Side-chain replacements in an antibody Fv modelled against a Corynebacterium XRE family regulator

The starting design was an antibody Fv that lay across a helix and neighbouring loops of an XRE family transcriptional regulator from Corynebacterium, possibly a single domain of that protein. All structures and outcomes here were computed, and none was measured experimentally.

Target: MTVNEKRGGDSVSYAVKVKREQMNELRRLTRKNETEMAKTIGVSRGTYRRAMEGENVSAAFIAGASLGFQVPFDSLFYTVETATKQAA

Starting design: VH: QVQLVQSGGEVKKPGASVKVSCKASGYILIHDVVSWVRQAPGQGLEWMGWIYLLVDYIKYAQKVQGRVSMTIDTHTSTANMELRSLRSDDTAVYYCAKYQYDGDDIDDYELDYVWGQGTTVTVSS VL: DVVMTQSPLSLPVTLGQPASISCRSSQSVQNSDGNTFLSWFQQRPGQSPRRLIYKVSNRDSGVPDRFSGSGSGTDFTLKISRVEAEDVGVYYCMQDLHPPVTFGGGTKVEIK

Modelled complex:
């Protein structure tokens, strides 16, 4: 998920990524494979794999993981700040 | 190897609550799964649930869902299990156990699997 | 819930002789990756349980090689090749693939 807001006259973008270690520990504890993790989150296996490789995740991914495993956002995700110059 | 030292035995009346503690002195319980298992007199082992603080994951057995709470205090290295609305069939020895996963992806092996000494909880009128 | 059924419930054994304990699960405890999540625990008199075997046949650290596990599908076996006095206690199988985690009813090993 990417969120945009203004700061100091520049547009700032925020994105969300998976905490890979924590997601893997949750997988180990629940005895799931990659396909079953994706199903619990409500995404394709490919989407899950790309998230584990560092791709930004959607709001749907975040909600699916947090509700599917009943864990808070900070358990499985972190935010990153990206700076984006506004195009005229 | 880490030792888990549990709180002392307790006698409770029906309807009361009990909190059993499980201390891992000199150890930080962040990267460990802590499980709670009970054993009624003369009976086998019954899993109550587990907590994994690293991922804030808690799972309770359906039989005790709604009456049980499991927490870990990292400052005191203590896991706690609270069981509320006690009934006579909650009389048991309550065990904590802990393990951690090898970072190796090969077989998800549970390292350093240890049990506390047990805490006897007796529920009687 | 996966029901774990052990037999026998009581197993008197002569020192130095083999012992064999059976465990049956009410459904498969093998995941889609081919791993079978069947463990064996020992509880000596007055003591806490101790894991002996994980994933059917792997001995935990510090477990003597006289203990061995085997099985497939829903039928599993723990064997003690030569029973020693310290092996007295109750043995439990356990599955932790399908929540809730469930244990067998136990097999009490005694010296006769």

Heavy and light chain residues carry the prefixes H: and L:, target residues carry none, and numbering is sequential along each chain. H:V33, H:W50, H:Y52, H:Y57 and H:Y101 surrounded the helical residue L29, while CDR-H2 also reached Q22, P72 and S75. In CDR-H3, H:D108 paired with R27 and R28. The loop residue R31 met H:E110, L:D96, L:F37 and L:L97. Each step was made on, and compared with, the best design so far, called the parent sequence.

Step 1 introduced H:Y52F/L:F37L. The tyrosine had contacted L29 and hydrogen-bonded to E25, and the phenylalanine had rested against R31. The variant was expected to be a much weaker binder. Both new residues kept their neighbours, but the hydrogen bond disappeared and H:Y101 left E25. A poorer cover for R31 may have mattered, although the replacements could not be separated.

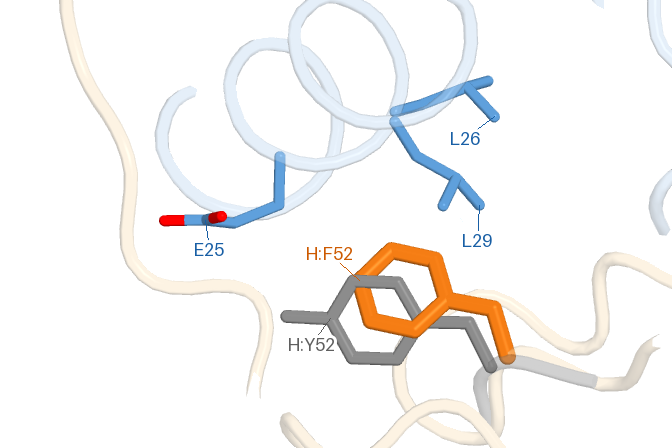
H:Y52F near E25, L26 and L29, with the old side chain gray, the new one orange and target residues blue. Each close-up shows one of several predicted models, with close polar atoms joined by dashes; the text follows the consensus of the predictions, so the two can differ.

Step 2, H:I106V, shortened a CDR-H3 residue with no consistent target contact. Predicted binding was essentially unchanged. Valine also stayed clear of the target, so the missing methyl group probably mattered little.

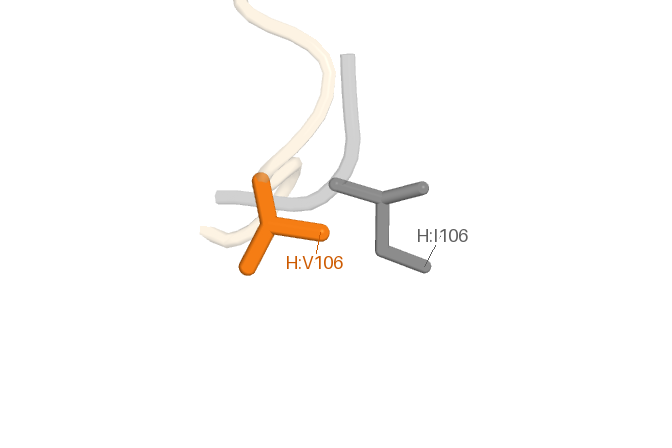
H:I106V, with no target residue near enough to draw.

Step 3 combined H:Y101N/H:D104E/H:E110F. The tyrosine had lain against E25, R28 and L29, the aspartate had grazed R28, and the glutamate had paired with R31. A weaker binder was expected. Asparagine made only faint contact, H:E104 remained marginal, H:F110 found no lasting partner and H:V33 left L29. Lost packing and lost charge pairing may both have contributed.

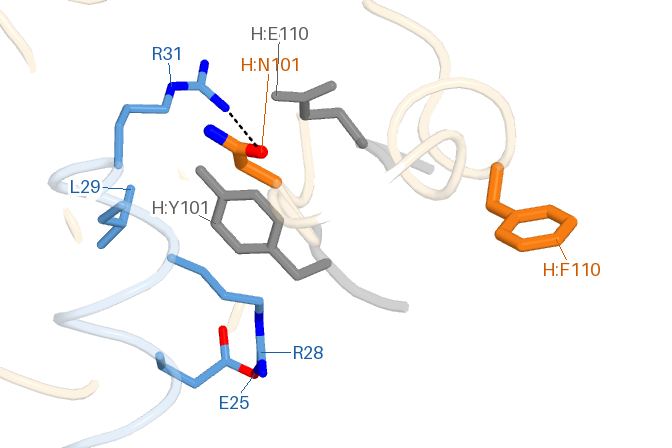
H:Y101N and H:E110F with E25, R28, L29 and R31.

In step 4, H:Y57N/H:Y101R/H:E110D replaced the ring touching L26, L29 and V71, the ring beside R28, and an acidic partner of R31. This design was expected to bind far more weakly. H:D110 kept the salt bridge, and both other replacements gained backbone hydrogen bonds. However, H:N57 lost L26 and V71, and H:R101 brought positive charge near R31, plausibly outweighing those gains.

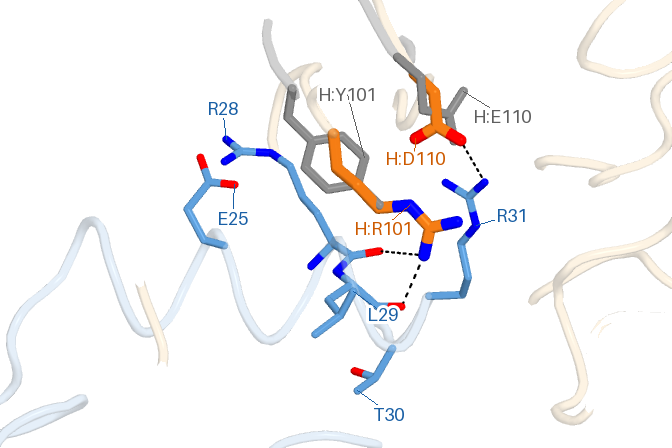
H:Y101R and H:E110D with E25, R28, L29, T30 and R31.

Step 5 tested H:V33N, at a valine adjoining L29. It yielded what was expected to be a much weaker binder. Asparagine scarcely reached L29, and a polar amide probably suited this hydrophobic cluster poorly.

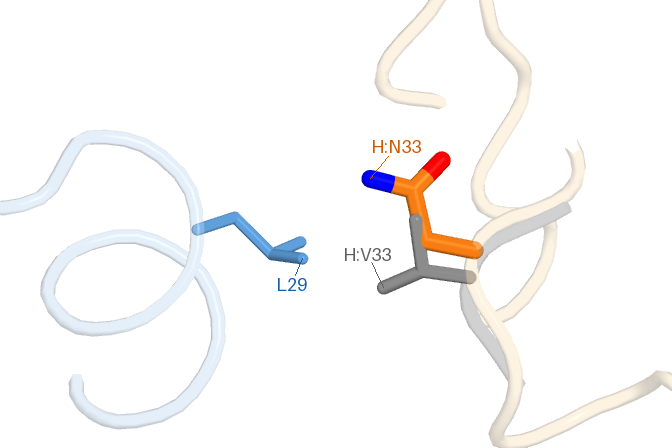
H:V33N beside L29.

Step 6, H:D56H/H:Y57W/L:F37E, altered the aspartate contacting P72 and S75, the tyrosine over L26, L29 and V71, and the ring against R31. Expected binding fell sharply. The Fv could not be placed reliably, so no contacts were available to explain the loss.

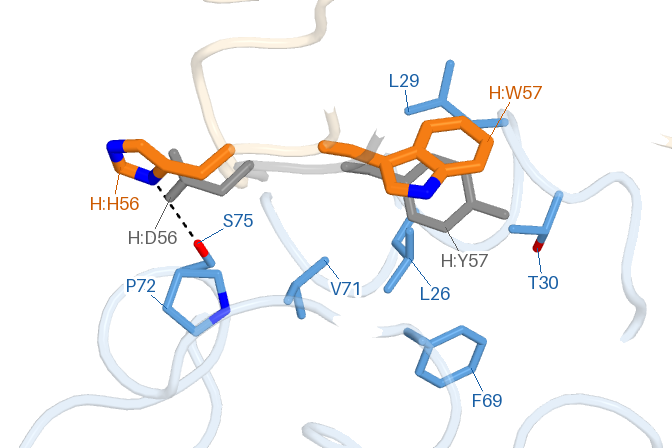
H:Y57W and H:D56H with L26, L29, V71, P72 and S75 among the target residues drawn.

Step 7 made H:D108E/L:D96S at the aspartates paired with R27 and R28, and with R31, respectively. The product was expected to be a far weaker binder. Both residues lost their salt bridges: H:E108 merely leaned on R28, and L:S96 formed a backbone hydrogen bond to R31. H:V33 also left L29. Carboxylate placement, as well as charge, seemed to matter.

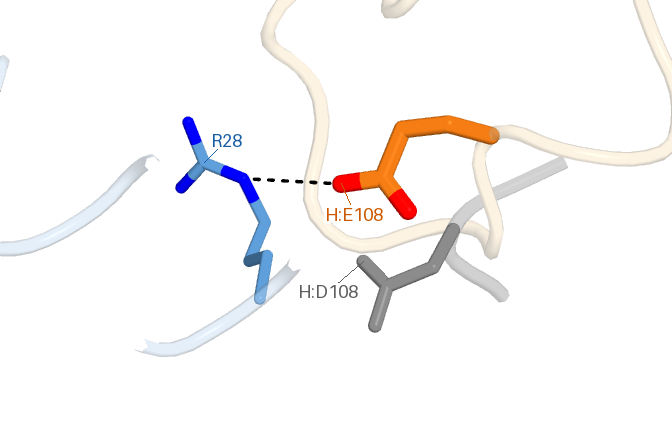
H:D108E beside R28, with the old binder laid onto the new pose.

Step 8 comprised H:V55M/L:F37Y/L:P99T. The valine had touched Q22 and bonded to S75 through its backbone, the phenylalanine had met R31, and the proline had no regular partner. A considerably weaker binder was expected. Methionine additionally reached E25 and L26, and tyrosine retained R31, but H:V33 and H:W50 both lost L29. The added bulk may have displaced the central cluster.

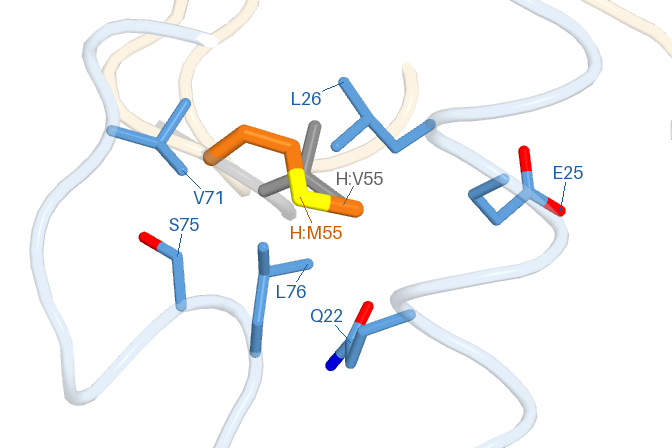
H:V55M with Q22, E25, L26, V71, S75 and L76.

Step 9, H:Y101D/L:D33S/L:L97S, changed the ring against E25, R28 and L29, and residues touching N33 and R31, respectively. The variant was expected to be a comparable binder and was not retained. H:D101 sat near the like-charged E25, the serines made little contact, H:L54 disengaged and H:E110 lost its salt bridge. H:I106 newly met N24, R27 and R28, perhaps compensating.

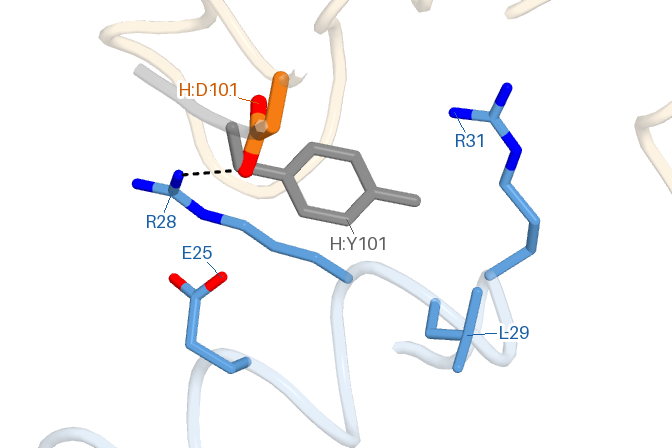
H:Y101D with E25, R28, L29 and R31.

Step 10, H:Y101F, removed only the hydroxyl from the ring contacting E25, R28 and L29. The design was expected to be a stronger binder and became the parent sequence. Its contacts were unchanged and so did not explain the gain, though phenylalanine may have avoided the cost of partly burying a hydroxyl.

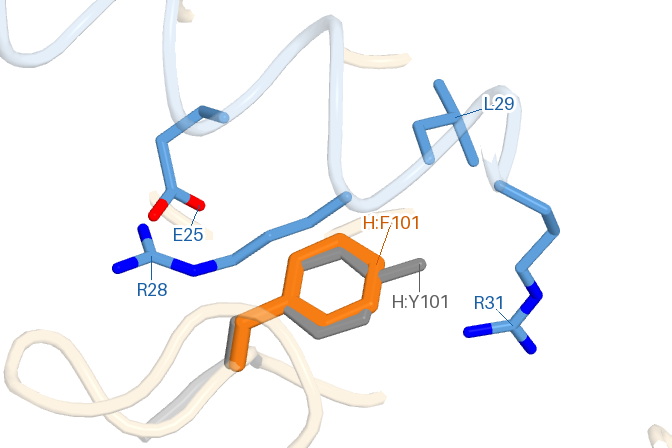
H:Y101F with E25, R28, L29 and R31.

Step 11 applied H:V55I/H:F101Y to the valine, now touching Q22, L26 and S75, and the ring over E25, R28 and L29. Binding was expected to weaken. Both positions kept their contacts, and H:D108 regained a salt bridge to R28. The restored hydroxyl was the likelier cause, given step 10, though isoleucine was not tested alone.

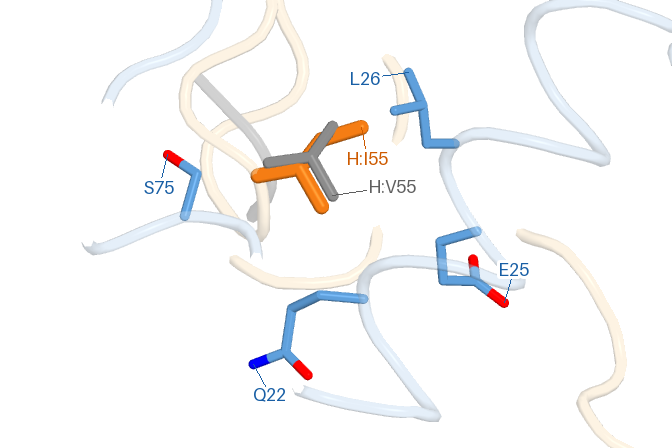
H:V55I with Q22, E25, L26 and S75.

In step 12, H:G103V/H:I106V replaced a glycine whose backbone hydrogen-bonded to R28 and an isoleucine that now touched the same arginine. A stronger binder was expected, and both replacements were carried forward. H:V103 lay against R28, H:V106 made no persistent contact, and the H:D108 salt bridge to R28 returned. Since H:I106V had been neutral in an earlier parent sequence, nonpolar packing by H:V103 was the more probable source.

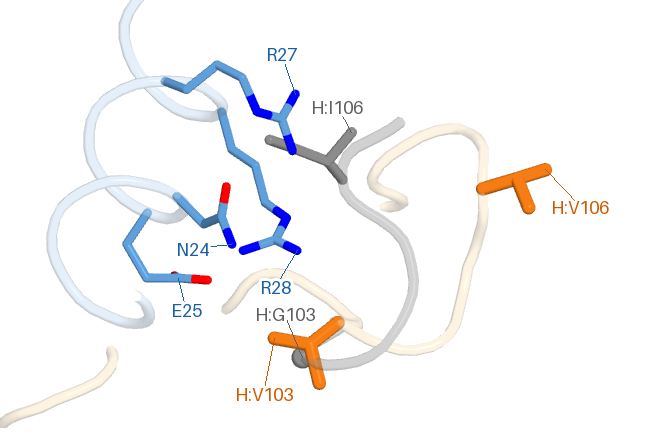
H:G103V and H:I106V with N24, E25, R27 and R28.

Step 13, H:F101K, put lysine in place of the ring spanning E25, R28 and L29. The result was expected to be a much weaker binder. Lysine formed a salt bridge with E25 but abandoned R28 and L29, while H:V103 lost R28 and H:D108 lost contacts with R27 and R28. As with arginine in step 4, positive charge seemed ill suited to these basic surroundings.

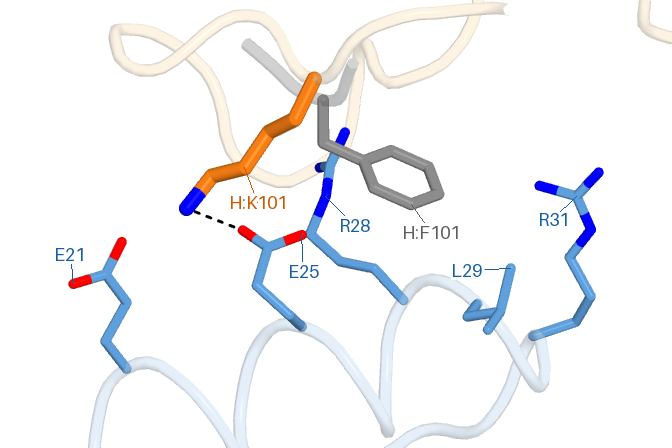
H:F101K with E21, E25, R28, L29 and R31.

Step 14 introduced H:Y52L/L:D33N/L:P99V. The tyrosine had contacted L29 and hydrogen-bonded to E25, the aspartate only brushed N33, and the proline had no steady partner. This variant was expected to be a stronger binder and became the parent sequence. Leucine retained E25 and L29 contact without the hydrogen bond, the light chain replacements remained peripheral, and H:K59 bonded to Q70. No replacement could be credited individually, but the dispensable hydroxyl cast suspicion on L:F37L in step 1.

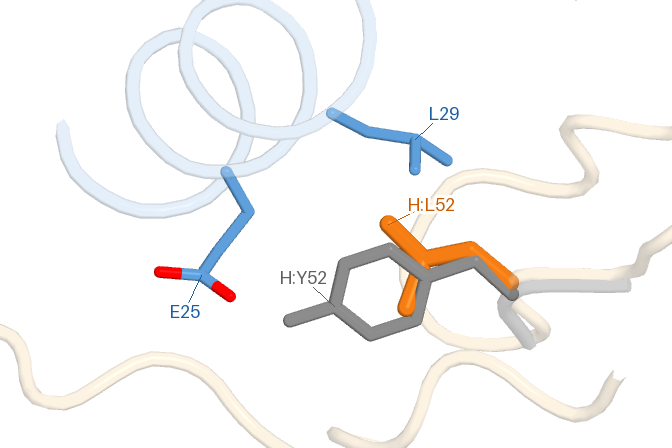
H:Y52L with E25 and L29.

Step 15 was H:V55D, at the valine touching Q22 and bonded to S75 through its backbone. Expected binding dropped steeply. Aspartate preserved both contacts but approached E25, which lost H:L54 and gained a hydrogen bond from H:H31. Repulsion between the carboxylates was a likely cause.

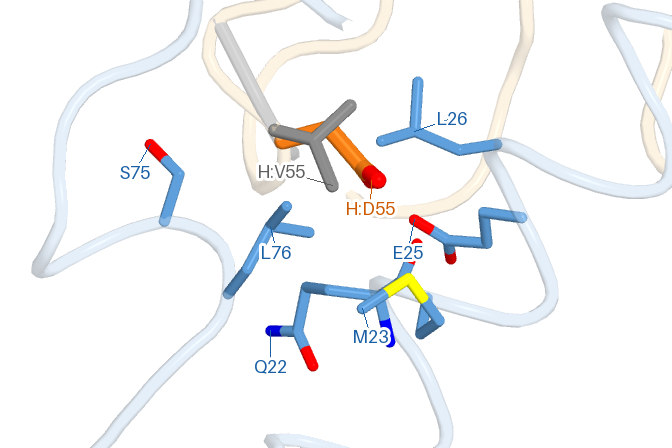
H:V55D with Q22, M23, E25, L26, S75 and L76.

Step 16, H:L52I, exchanged the leucine against E25 and L29 for its isomer. A weaker binder was expected. Isoleucine only skimmed both residues, suggesting that branching nearer the backbone spoiled the fit.

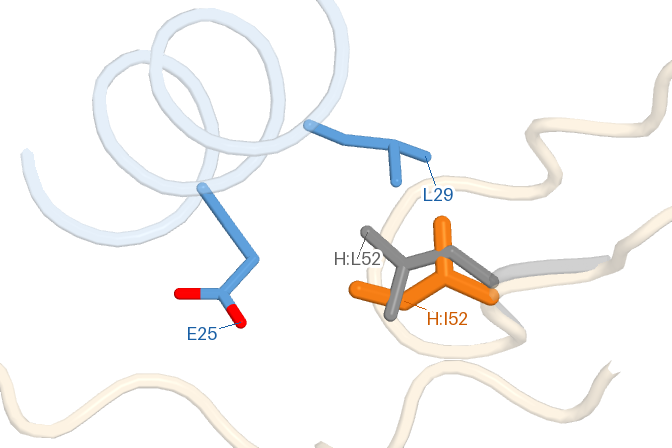
H:L52I with E25 and L29.

Step 17 paired H:D56Y/L:N31H. The aspartate had touched P72 and hydrogen-bonded to S75, and the asparagine had bonded to the R31 backbone. The design was expected to bind about as well as the parent sequence, which was kept. Tyrosine retained only P72. Histidine kept the backbone bond, contacted R31, K32 and N33, and took over a hydrogen bond to E36 from L:S32. Gains and losses may have cancelled.

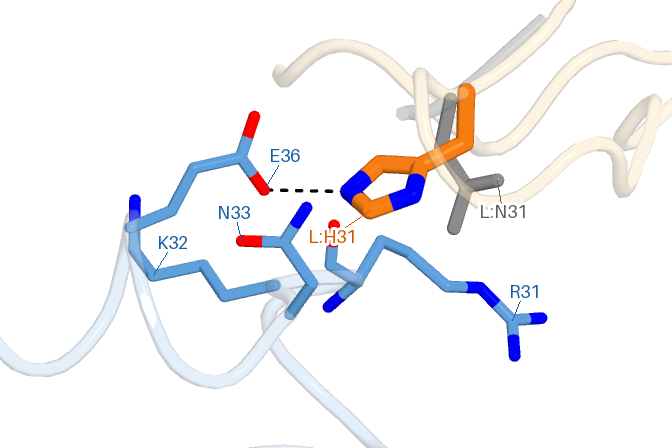
L:N31H with R31, K32, N33 and E36.

Step 18, L:S32K, replaced a serine hydrogen-bonded to N33 and E36. No appreciable change in binding was expected, and the parent sequence stood. Lysine rested against E36 without either bond, suggesting a tolerant interface edge.

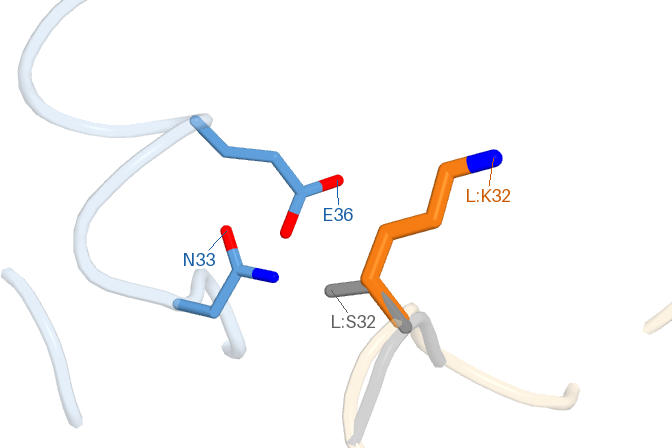
L:S32K with N33 and E36.

The best design came from step 14 and carried H:Y52L/H:Y101F/H:G103V/H:I106V/L:D33N/L:P99V. Its interface was modelled with confidence, and it was expected to be a much stronger binder than the starting design.

Final design: VH: QVQLVQSGGEVKKPGASVKVSCKASGYILIHDVVSWVRQAPGQGLEWMGWILLLVDYIKYAQKVQGRVSMTIDTHTSTANMELRSLRSDDTAVYYCAKYQFDVDDVDDYELDYVWGQGTTVTVSS VL: DVVMTQSPLSLPVTLGQPASISCRSSQSVQNSNGNTFLSWFQQRPGQSPRRLIYKVSNRDSGVPDRFSGSGSGTDFTLKISRVEAEDVGVYYCMQDLHVPVTFGGGTKVEIK

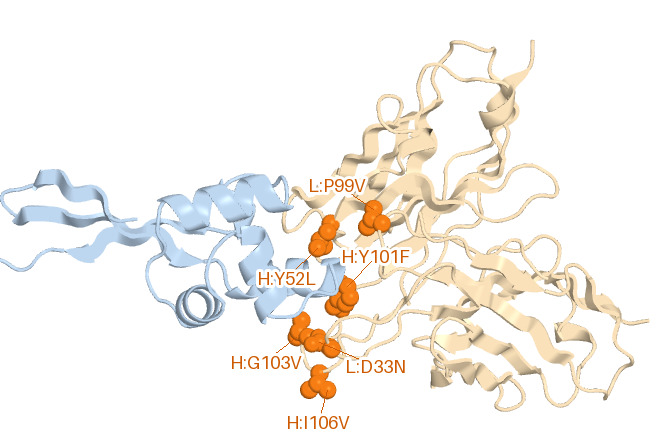
The final complex, with the target pale blue, the binder pale orange and changed side chains as orange spheres.

The predictions favored a closely fitted hydrophobic cluster around L29: valine at H:33, leucine rather than isoleucine at H:52, and phenylalanine at H:101, alongside the original H:W50 and H:Y57. Around the arginines, they favored valine at H:103 against R28, aspartates at H:108 and L:96, and phenylalanine at L:37, although this evidence came from combined replacements. Valine remained preferable at H:55 beside Q22, whereas the light chain edge near N33 and E36 tolerated variation. The predictions disfavored a polar amide at H:33, an acid at H:55 near E25, and positive charge at H:101. New hydrogen bonds or salt bridges generally did not repay the loss of packing around L29.